Designing a minibinder against Gll4341

The target is the Gll4341 protein from Gloeobacterales.

Target sequence: MNRKRLSHLHKQLQKLAAYGPDWDGYGAAPVSGLALAAAEQFLQSEWLDGIASVYRPAIEPLHSGGLRIDWATTDPEAEDDAYVEVTIDAQGQIHWLAVLGEDTLQLDATVEEAAVRTAETLKT

Starting minibinder: MSEKERELRRRLRDLEEAVVRYRNNGDEDDDEVIEAAEELAEFVDSELPDDPELLQKVLRLQEILFDEDRGQTEVIRQFVKLRFQIRFRLNR

Co-folded model of the target and the binder:
């Protein structure tokens, strides 16, 4: 993943830190400090540099005080491309999910495991 | 911020929560996903008539849900594609 996309994710993460209670109009919790800290640590991993440019990153807050970082292809004609999401709950716990071919892969992960697996899935 | 955008966000969340439970319980327990997808389709059809492409994406997920040969991964993939389309519209 190029450094400009990574810098954009860091800026979006800082914006999430400013979200107050009820940011979605349905009683959402603010994004927790633990989730923000885990996301910041994850985004600092050098493993993410290996993510192929065809996969576009996005970040968004979750209703329960967590956040999600995900990658999907920007090619509208791709039907079986890899997809990865890293979900960080309000306690800073990380769930890693990938869709790859006909398989869904999941694990509860450390920051390092999530970064390594994301890079391995989305290389080339 | 509009009432329609908030309702779209709520229905997407309901669908996502159903997909997470379906993902964790295997593909034999898809009733909640079917119900949430139907409610989203009805909302998009009635309240967002200027966006036929979004309706087509919801209908695509419904088609996969009723495909007897489908696997769990196909449902998750189509949900992810739909979520990206909704998120793009909500983030402008």
């Amino acid at each position: 993943m190029n450094r400009k996309r990574l810098s954009h994710l860091h800026k979006q993460l800082q914006k999430l830190a400013a979200y107050g209670p009820d940011w979605d109009g349905y009683g959402a919790a603010p994004v927790s400090g633990l989730a923000l800290a885990a996301a910041e640590q994850f985004l600092q991993s050098e493993w993410l540099d290996g993510i192929a440019s065809v996969y576009r990153p996005a970040i968004e807050p979750l209703h329960s005080g967590g956040l999600r970082i995900d990658w999907a292809t920007t090619d509208p004609e791709a039907e079986d491309d890899a997809y990865v999401e890293v979900t960080i709950d309000a306690q800073g716990q990380i769930h890693w999910l990938a869709v790859l071919g006909e398989d869904t892969l999941q694990l509860d992960a450390t920051v390092e495991e999530a970064a390594v697996r994301t890079a391995e899935t989305l290389k080339t | 911020m509009s009432e329609k955008e908030r309702e779209l966000r709520r229905r997407l969340r309901d669908l996502e929560e159903a997909v997470v439970r379906y993902r964790n319980n295997g593909d034999e327990d898809d009733d909640e996903v079917i119900e949430a997808a139907e409610e989203l389709a009805e909302f998009v059809d009635s309240e967002l008539p200027d966006d036929p492409e979004l309706l087509q994406k919801v209908l695509r997920l419904q088609e996969i849900l009723f495909d007897e040969d489908r696997g769990q991964t196909e449902v998750i993939r189509q949900f992810v594609k739909l979520r990206f389309q909704i998120r793009f519209r909500l983030n402008r």

All structures and binding effects described here are computed predictions, not measurements.

1. R23K changes an arginine in the binder's first helix that packs against the target's Leu97 and Gln106 and hydrogen-bonds to Gln106. The design ranks far lower than the start. Lysine keeps Leu97 and forms a salt bridge with the target's Glu85, but lets go of Gln106. Charge alone seems a poor substitute for arginine's reach and broad guanidinium tip.

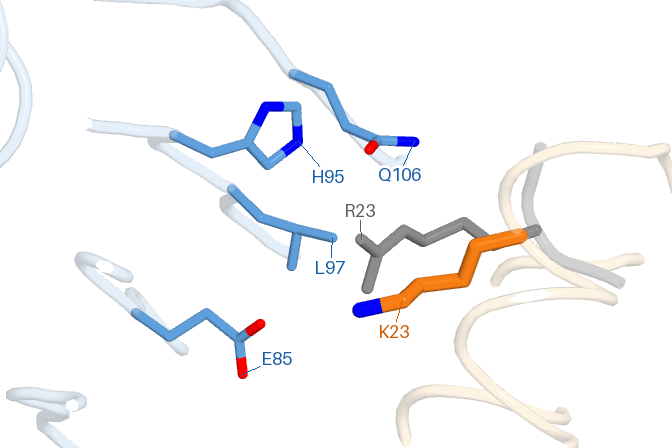
R23K near the target's Glu85, Leu97 and Gln106, with the old side chain gray, the new one orange and target residues blue. Throughout, dashed lines are the polar contacts of just the one model drawn; a bond that most other predictions lack is treated as absent in the text.

2. R77D alters the binder's fourth helix, where Arg77 lies against the target's Asp80 and Val99 and hydrogen-bonds to the backbone of Gly101. This replacement is predicted to be strongly deleterious, and no reliable binding arrangement emerges. Aspartate is short, cannot donate that hydrogen bond and is probably repelled by the acidic target loops nearby.

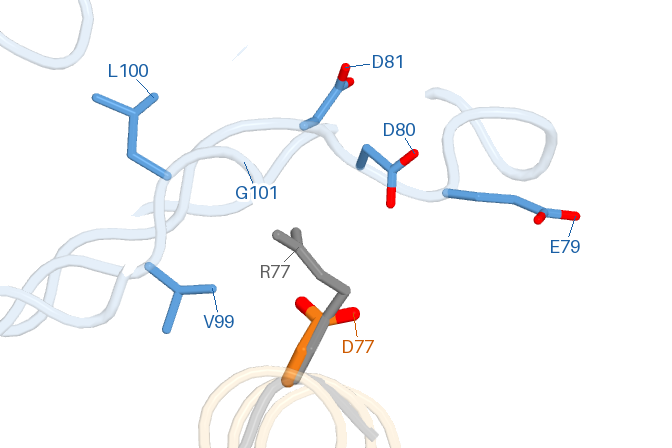
R77D laid onto the earlier design's pose, near the target's Asp80, Val99 and Gly101.

3. T73Y replaces a fourth-helix threonine that nestles against the target's Glu102 and Asp103, hydrogen-bonding to the backbones of Glu102 and Thr104 and to the Thr104 side chain. The result ranks much lower. Tyrosine touches only Glu102, the binder shifts, and its Arg23 and Ile76 lose the target's Gln106 and Thr104, respectively. The ring is probably too bulky for a spot suited to a small hydroxyl side chain.

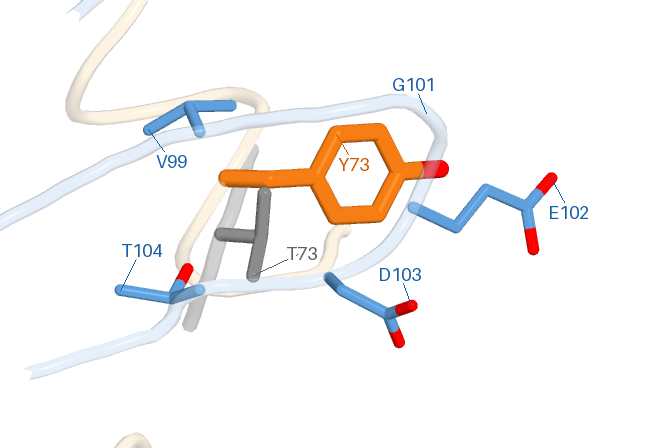
T73Y beside the target's Glu102, Asp103 and Thr104.

4. V80I adds a carbon to a fourth-helix valine resting on the target's Tyr83. The replacement is predicted to be beneficial, making this the best design so far. Isoleucine rests on the same ring and may fill the space more fully. Elsewhere, the binder's Arg23 gains packing against the target's Thr104, and its Asn24 hydrogen-bonds to Gln106.

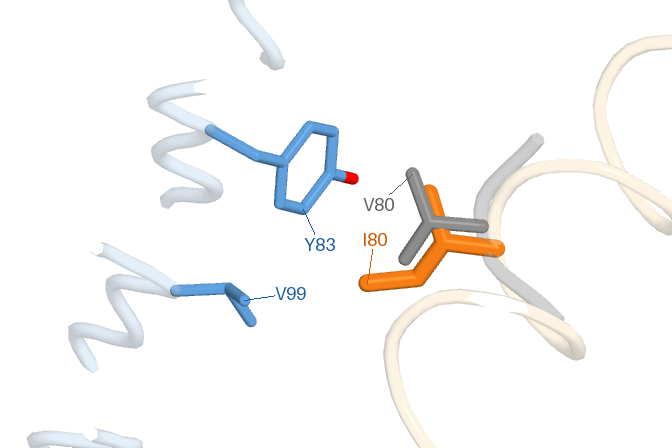
V80I with the target's Tyr83 and Val99.

5. E53R reverses a charge in the binder's third helix, where Glu53 has no lasting contact with the target. The design ranks higher and is carried forward, along with V80I. Arginine makes no steady contact either, and the contacts just gained by the binder's Arg23 and Asn24 disappear, so the interface does not explain the gain. Longer-range attraction to an acidic target is one possibility.

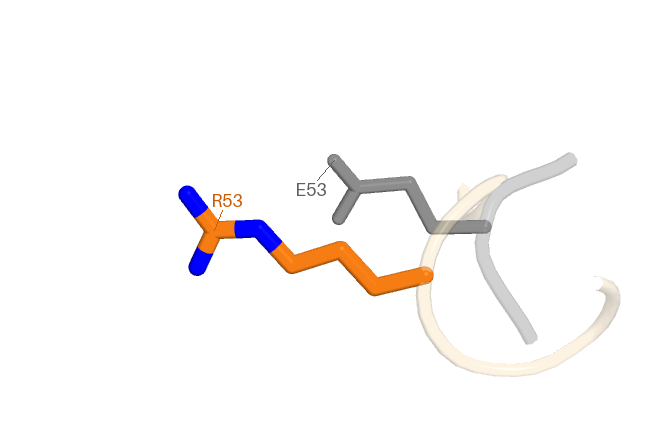
E53R, with no target residue close enough to draw.

6. R77E swaps out the binder's Arg77, which in the best design so far packs against the target's Val99 and hydrogen-bonds to the backbones of Glu79 and Gly101. The ranking falls sharply, and the binder cannot be placed with confidence. Glutamate is longer than aspartate, but likely shares its problems: a negative charge among acids and no donor for the backbone oxygens.

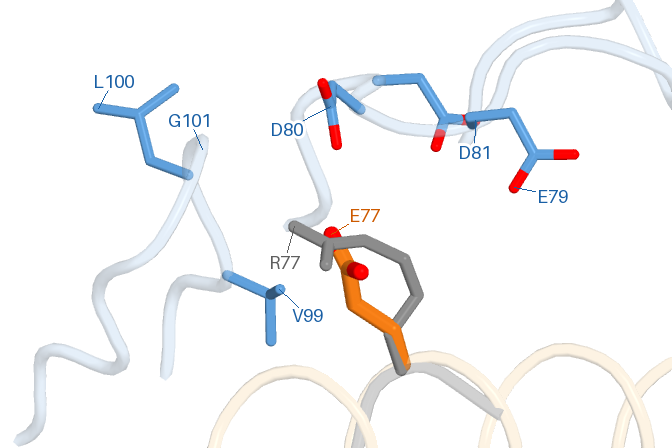
R77E overlaid on the earlier design's pose, near the target's Glu79, Val99 and Gly101.

7. R77L puts a hydrophobic side chain in place of that same arginine, the partner of the target's Glu79, Val99 and Gly101. This design ranks lower, though less drastically than the acidic versions. Leucine only grazes Val99, and the binder's Lys81 loses its hydrogen bond to the backbone of the target's Ala78. A nonpolar stalk apparently does only part of arginine's job.

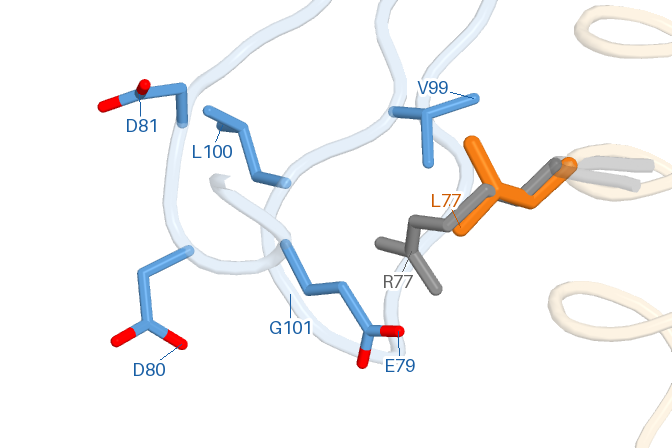
R77L near the target's Glu79, Val99 and Gly101.

8. R10H changes a first-helix arginine that leans on the target's Tyr26. The predicted effect is neutral, and arginine stays. Histidine leans on the same ring, suggesting that this contact needs neither a long side chain nor a full positive charge.

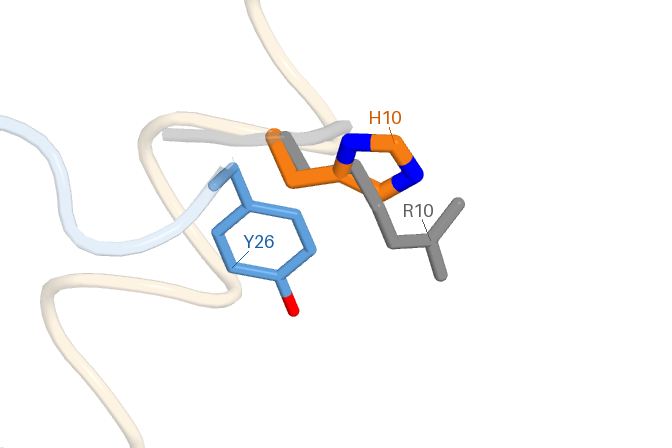
R10H next to the target's Tyr26.

9. E74Q removes the charge from Glu74, a fourth-helix binder residue with no regular target partner. The design ranks about level with the best design so far and is not kept. Glutamine finds no partner either, which probably explains the indifference, although the binder's Arg77 adds a hydrogen bond to the backbone of the target's Asp81.

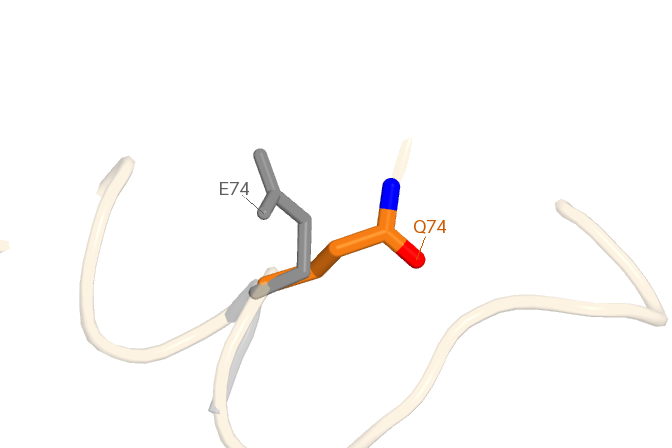
E74Q, with no target residue near enough to show.

10. R87Y replaces a fourth-helix arginine that forms salt bridges with the target's Glu60 and Asp70 while sitting near the like-charged Arg68. The prediction is deleterious. Tyrosine packs against Glu60 and hydrogen-bonds to Arg68, and the binder's Asn91 gains a hydrogen bond to Glu60. These neutral contacts apparently cannot make up for the lost salt bridges.

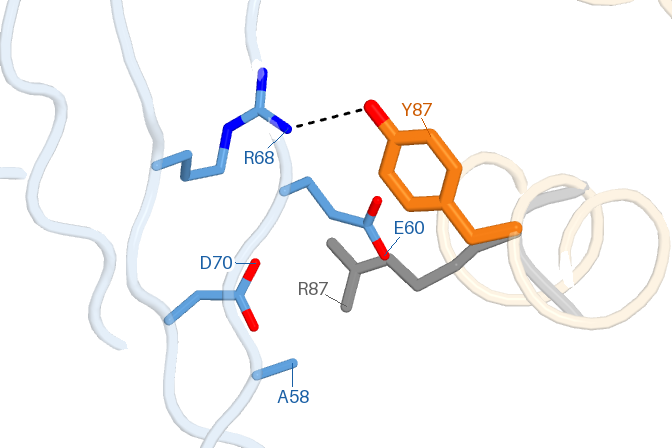
R87Y among the target's Glu60, Arg68 and Asp70.

11. R77S trims the binder arginine that reaches the target's Val99 and the backbones of Glu79 and Gly101 to a small polar residue. The design ranks far lower, with no dependable placement on the target. Serine is uncharged, so repulsion cannot be the whole story at this position. Losing arginine's reach, packing and positive charge seems damaging in itself.

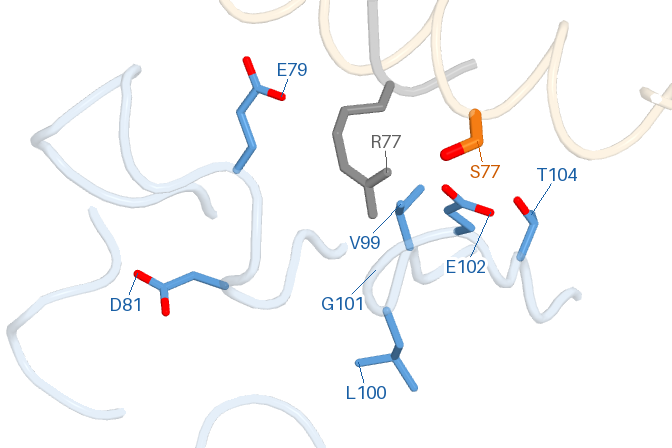
R77S near the target's Glu79, Val99 and Gly101.

12. R87K keeps the positive charge with which the binder's Arg87 engages the target's Glu60 and Asp70. It ranks lower than the best design so far. Lysine retains both salt bridges and packs against Glu60, but the binder's Phe84 loses contact with Asp70. Arginine's wider tip may span the two acids better than lysine's compact amino group.

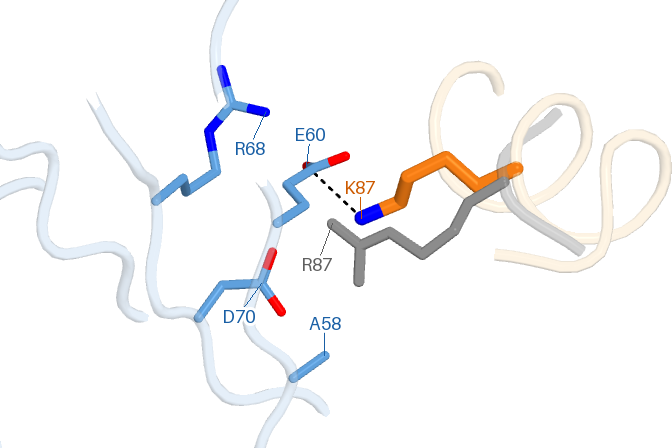
R87K with the target's Glu60, Arg68 and Asp70.

13. R10Q offers an amide in place of the binder arginine lying against the target's Tyr26. This replacement is predicted to be neutral and is not adopted. Glutamine preserves the packing, as histidine did. The contacts from the binder's Arg23 to the target's Thr104 and from Asn24 to Gln106 return without a clear benefit, hinting that they were not the main source of the V80I gain.

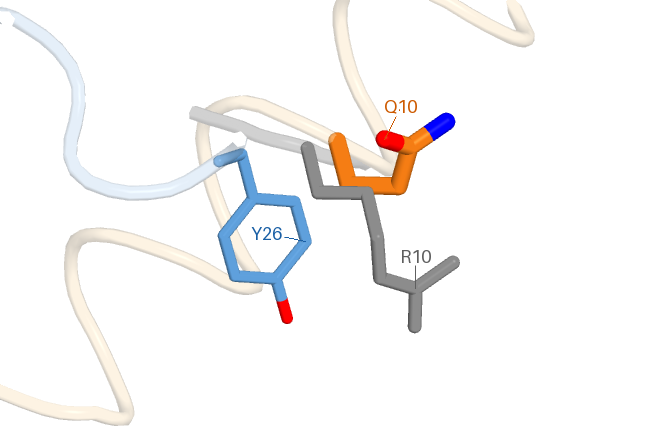
R10Q beside the target's Tyr26.

14. I80V returns the binder's Ile80, which sits on the target's Tyr83, to valine while leaving Arg53 in place. The design ranks lower, so isoleucine stays. Valine still touches Tyr83, and no other contact changes. This agrees with the earlier comparison and suggests that the extra carbon improves the fit against the ring.

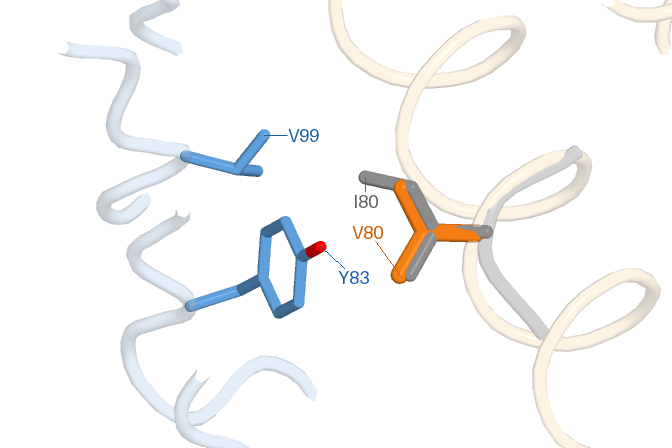
I80V with the target's Tyr83 and Val99.

15. R83E reverses the charge of the binder's fourth-helix Arg83, which hydrogen-bonds to the target's Tyr83, forms a salt bridge with Glu85 and packs against the like-charged Arg68. A strongly deleterious effect is predicted. Glutamate pairs with Arg68 but gives up Tyr83 and Glu85, and other contacts rearrange, with the binder's Arg77 leaving the target's Val99. Relieving the apparent repulsion seems to cost more than it gains, perhaps because Arg68 has acidic neighbors.

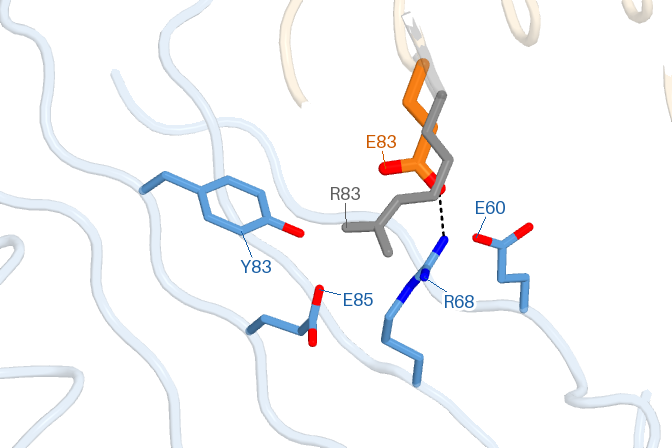
R83E among the target's Glu60, Arg68, Tyr83 and Glu85.

16. E7D shortens a first-helix glutamate that hydrogen-bonds to the target's Tyr26. The ranking is essentially unchanged, and glutamate is retained. Aspartate has no steady target contact, while elsewhere the target's Asp80 forms a salt bridge with the binder's Arg77 and comes close to its Glu74. The lost hydrogen bond may be worth little, or these shifts may offset it.

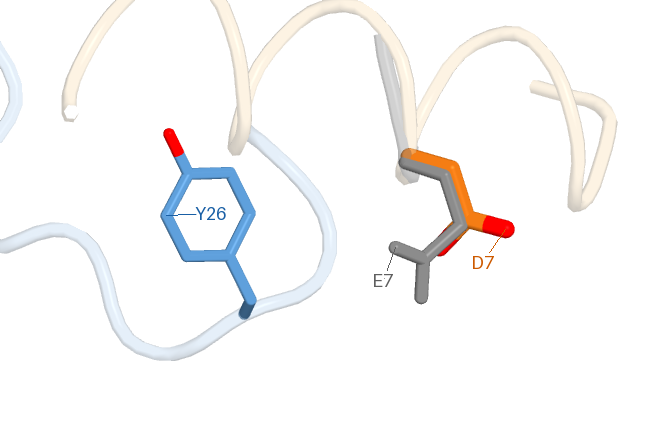
E7D near the target's Tyr26.

17. R23Q places a shorter, uncharged residue where the binder's Arg23 meets the target's Leu97 and Gln106. The design ranks far below the best design so far. Glutamine only brushes those residues, and the hydrogen bond to Gln106 is gone. Together with the lysine result, this points to a need for arginine's combination of length and hydrogen-bonding geometry.

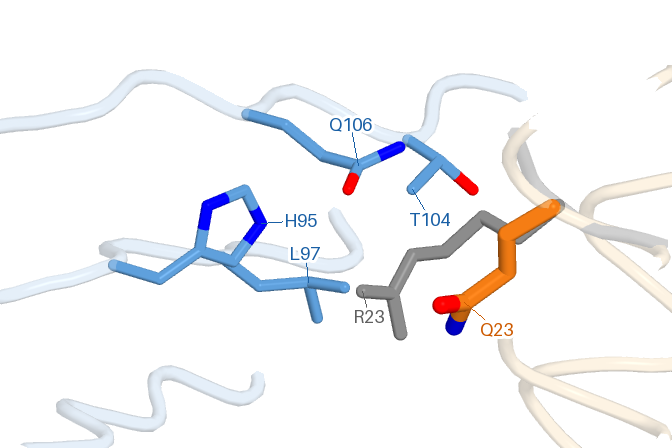
R23Q near the target's Leu97, Thr104 and Gln106.

18. N24S shrinks a first-helix asparagine that makes only glancing contact with the target's Gln106. The replacement is predicted to be deleterious. Serine has no steady target contact at all. Asparagine hydrogen-bonds to Gln106 in some designs, so that option may matter, but such a faint contact does not fully explain the drop.

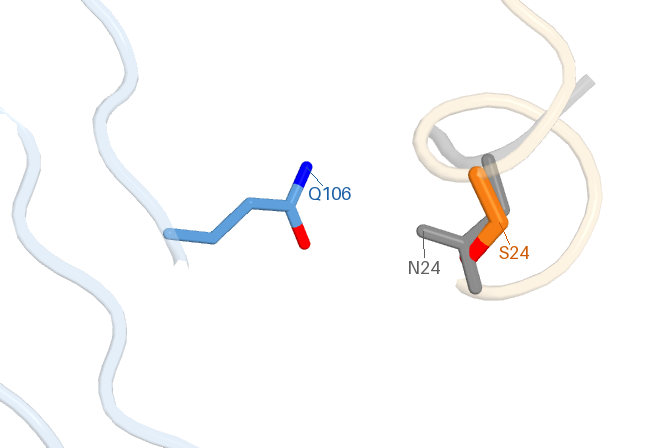
N24S near the target's Gln106.

19. F84L replaces a fourth-helix phenylalanine that packs against the target's Asp70, Ala72 and Tyr83. The design ranks higher and becomes the best design so far. Leucine just skims Asp70 and Ala72. Meanwhile the binder's Arg87 is no longer close to the target's Arg68, though its Glu74 approaches the like-charged Asp80. Less packing is no obvious advantage, but the smaller side chain may relieve crowding and let its neighbors settle.

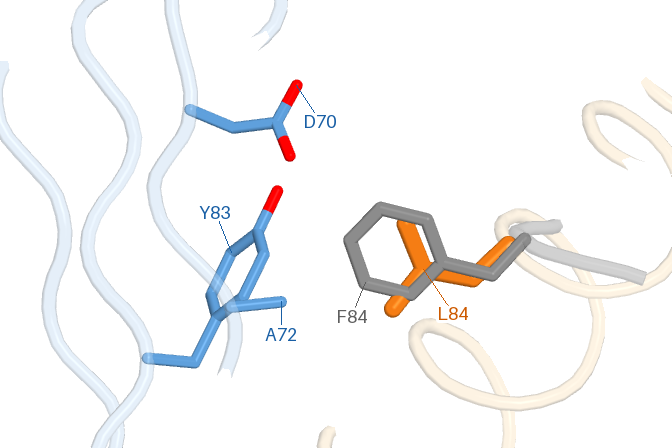
F84L with the target's Asp70, Ala72 and Tyr83.

The best design overall carries E53R, V80I and F84L. It ranks far higher than the start, and its interface is predicted with confidence.

Final sequence: MSEKERELRRRLRDLEEAVVRYRNNGDEDDDEVIEAAEELAEFVDSELPDDPRLLQKVLRLQEILFDEDRGQTEVIRQFIKLRLQIRFRLNR

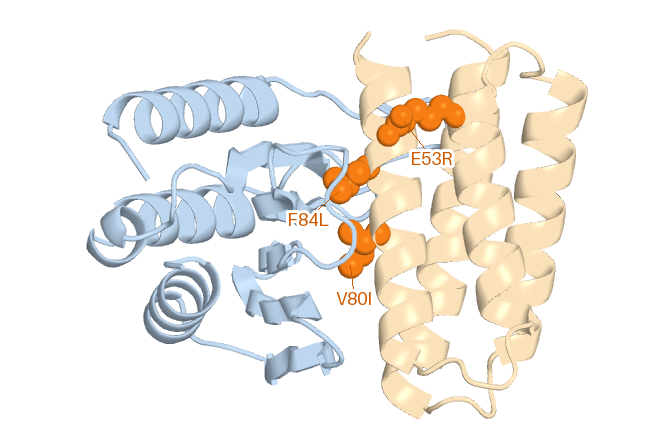
The final complex, with the target pale blue, the binder pale orange and side chains that differ from the start as orange spheres.

What does this target want from a binder? The predictions favor an interface carried by the first and fourth helices, with arginines at specific sites. The binder's Arg23 reaches the target's Leu97 and Gln106, and Arg77 covers Val99 while hydrogen-bonding to the Gly101 backbone. Arg83 engages the target's Tyr83 and Glu85, and Arg87 bridges Glu60 and Asp70. Every replacement tried at these positions ranks lower, including lysine at 23 and 87.

Around those arginines, the predictions favor careful sizing: a small hydrogen-bonding threonine at binder position 73, isoleucine over valine at 80, and leucine over phenylalanine at 84. Asparagine is preferred to serine at 24, and arginine to glutamate at 53, away from the interface. Binder positions 7, 10 and 74 tolerate the replacements tried.

The changes to avoid, by these predictions, are acids at binder positions 77 and 83, a short side chain at 77, a bulky ring at 73, and any trade of the interface arginines for look-alikes on the strength of charge alone.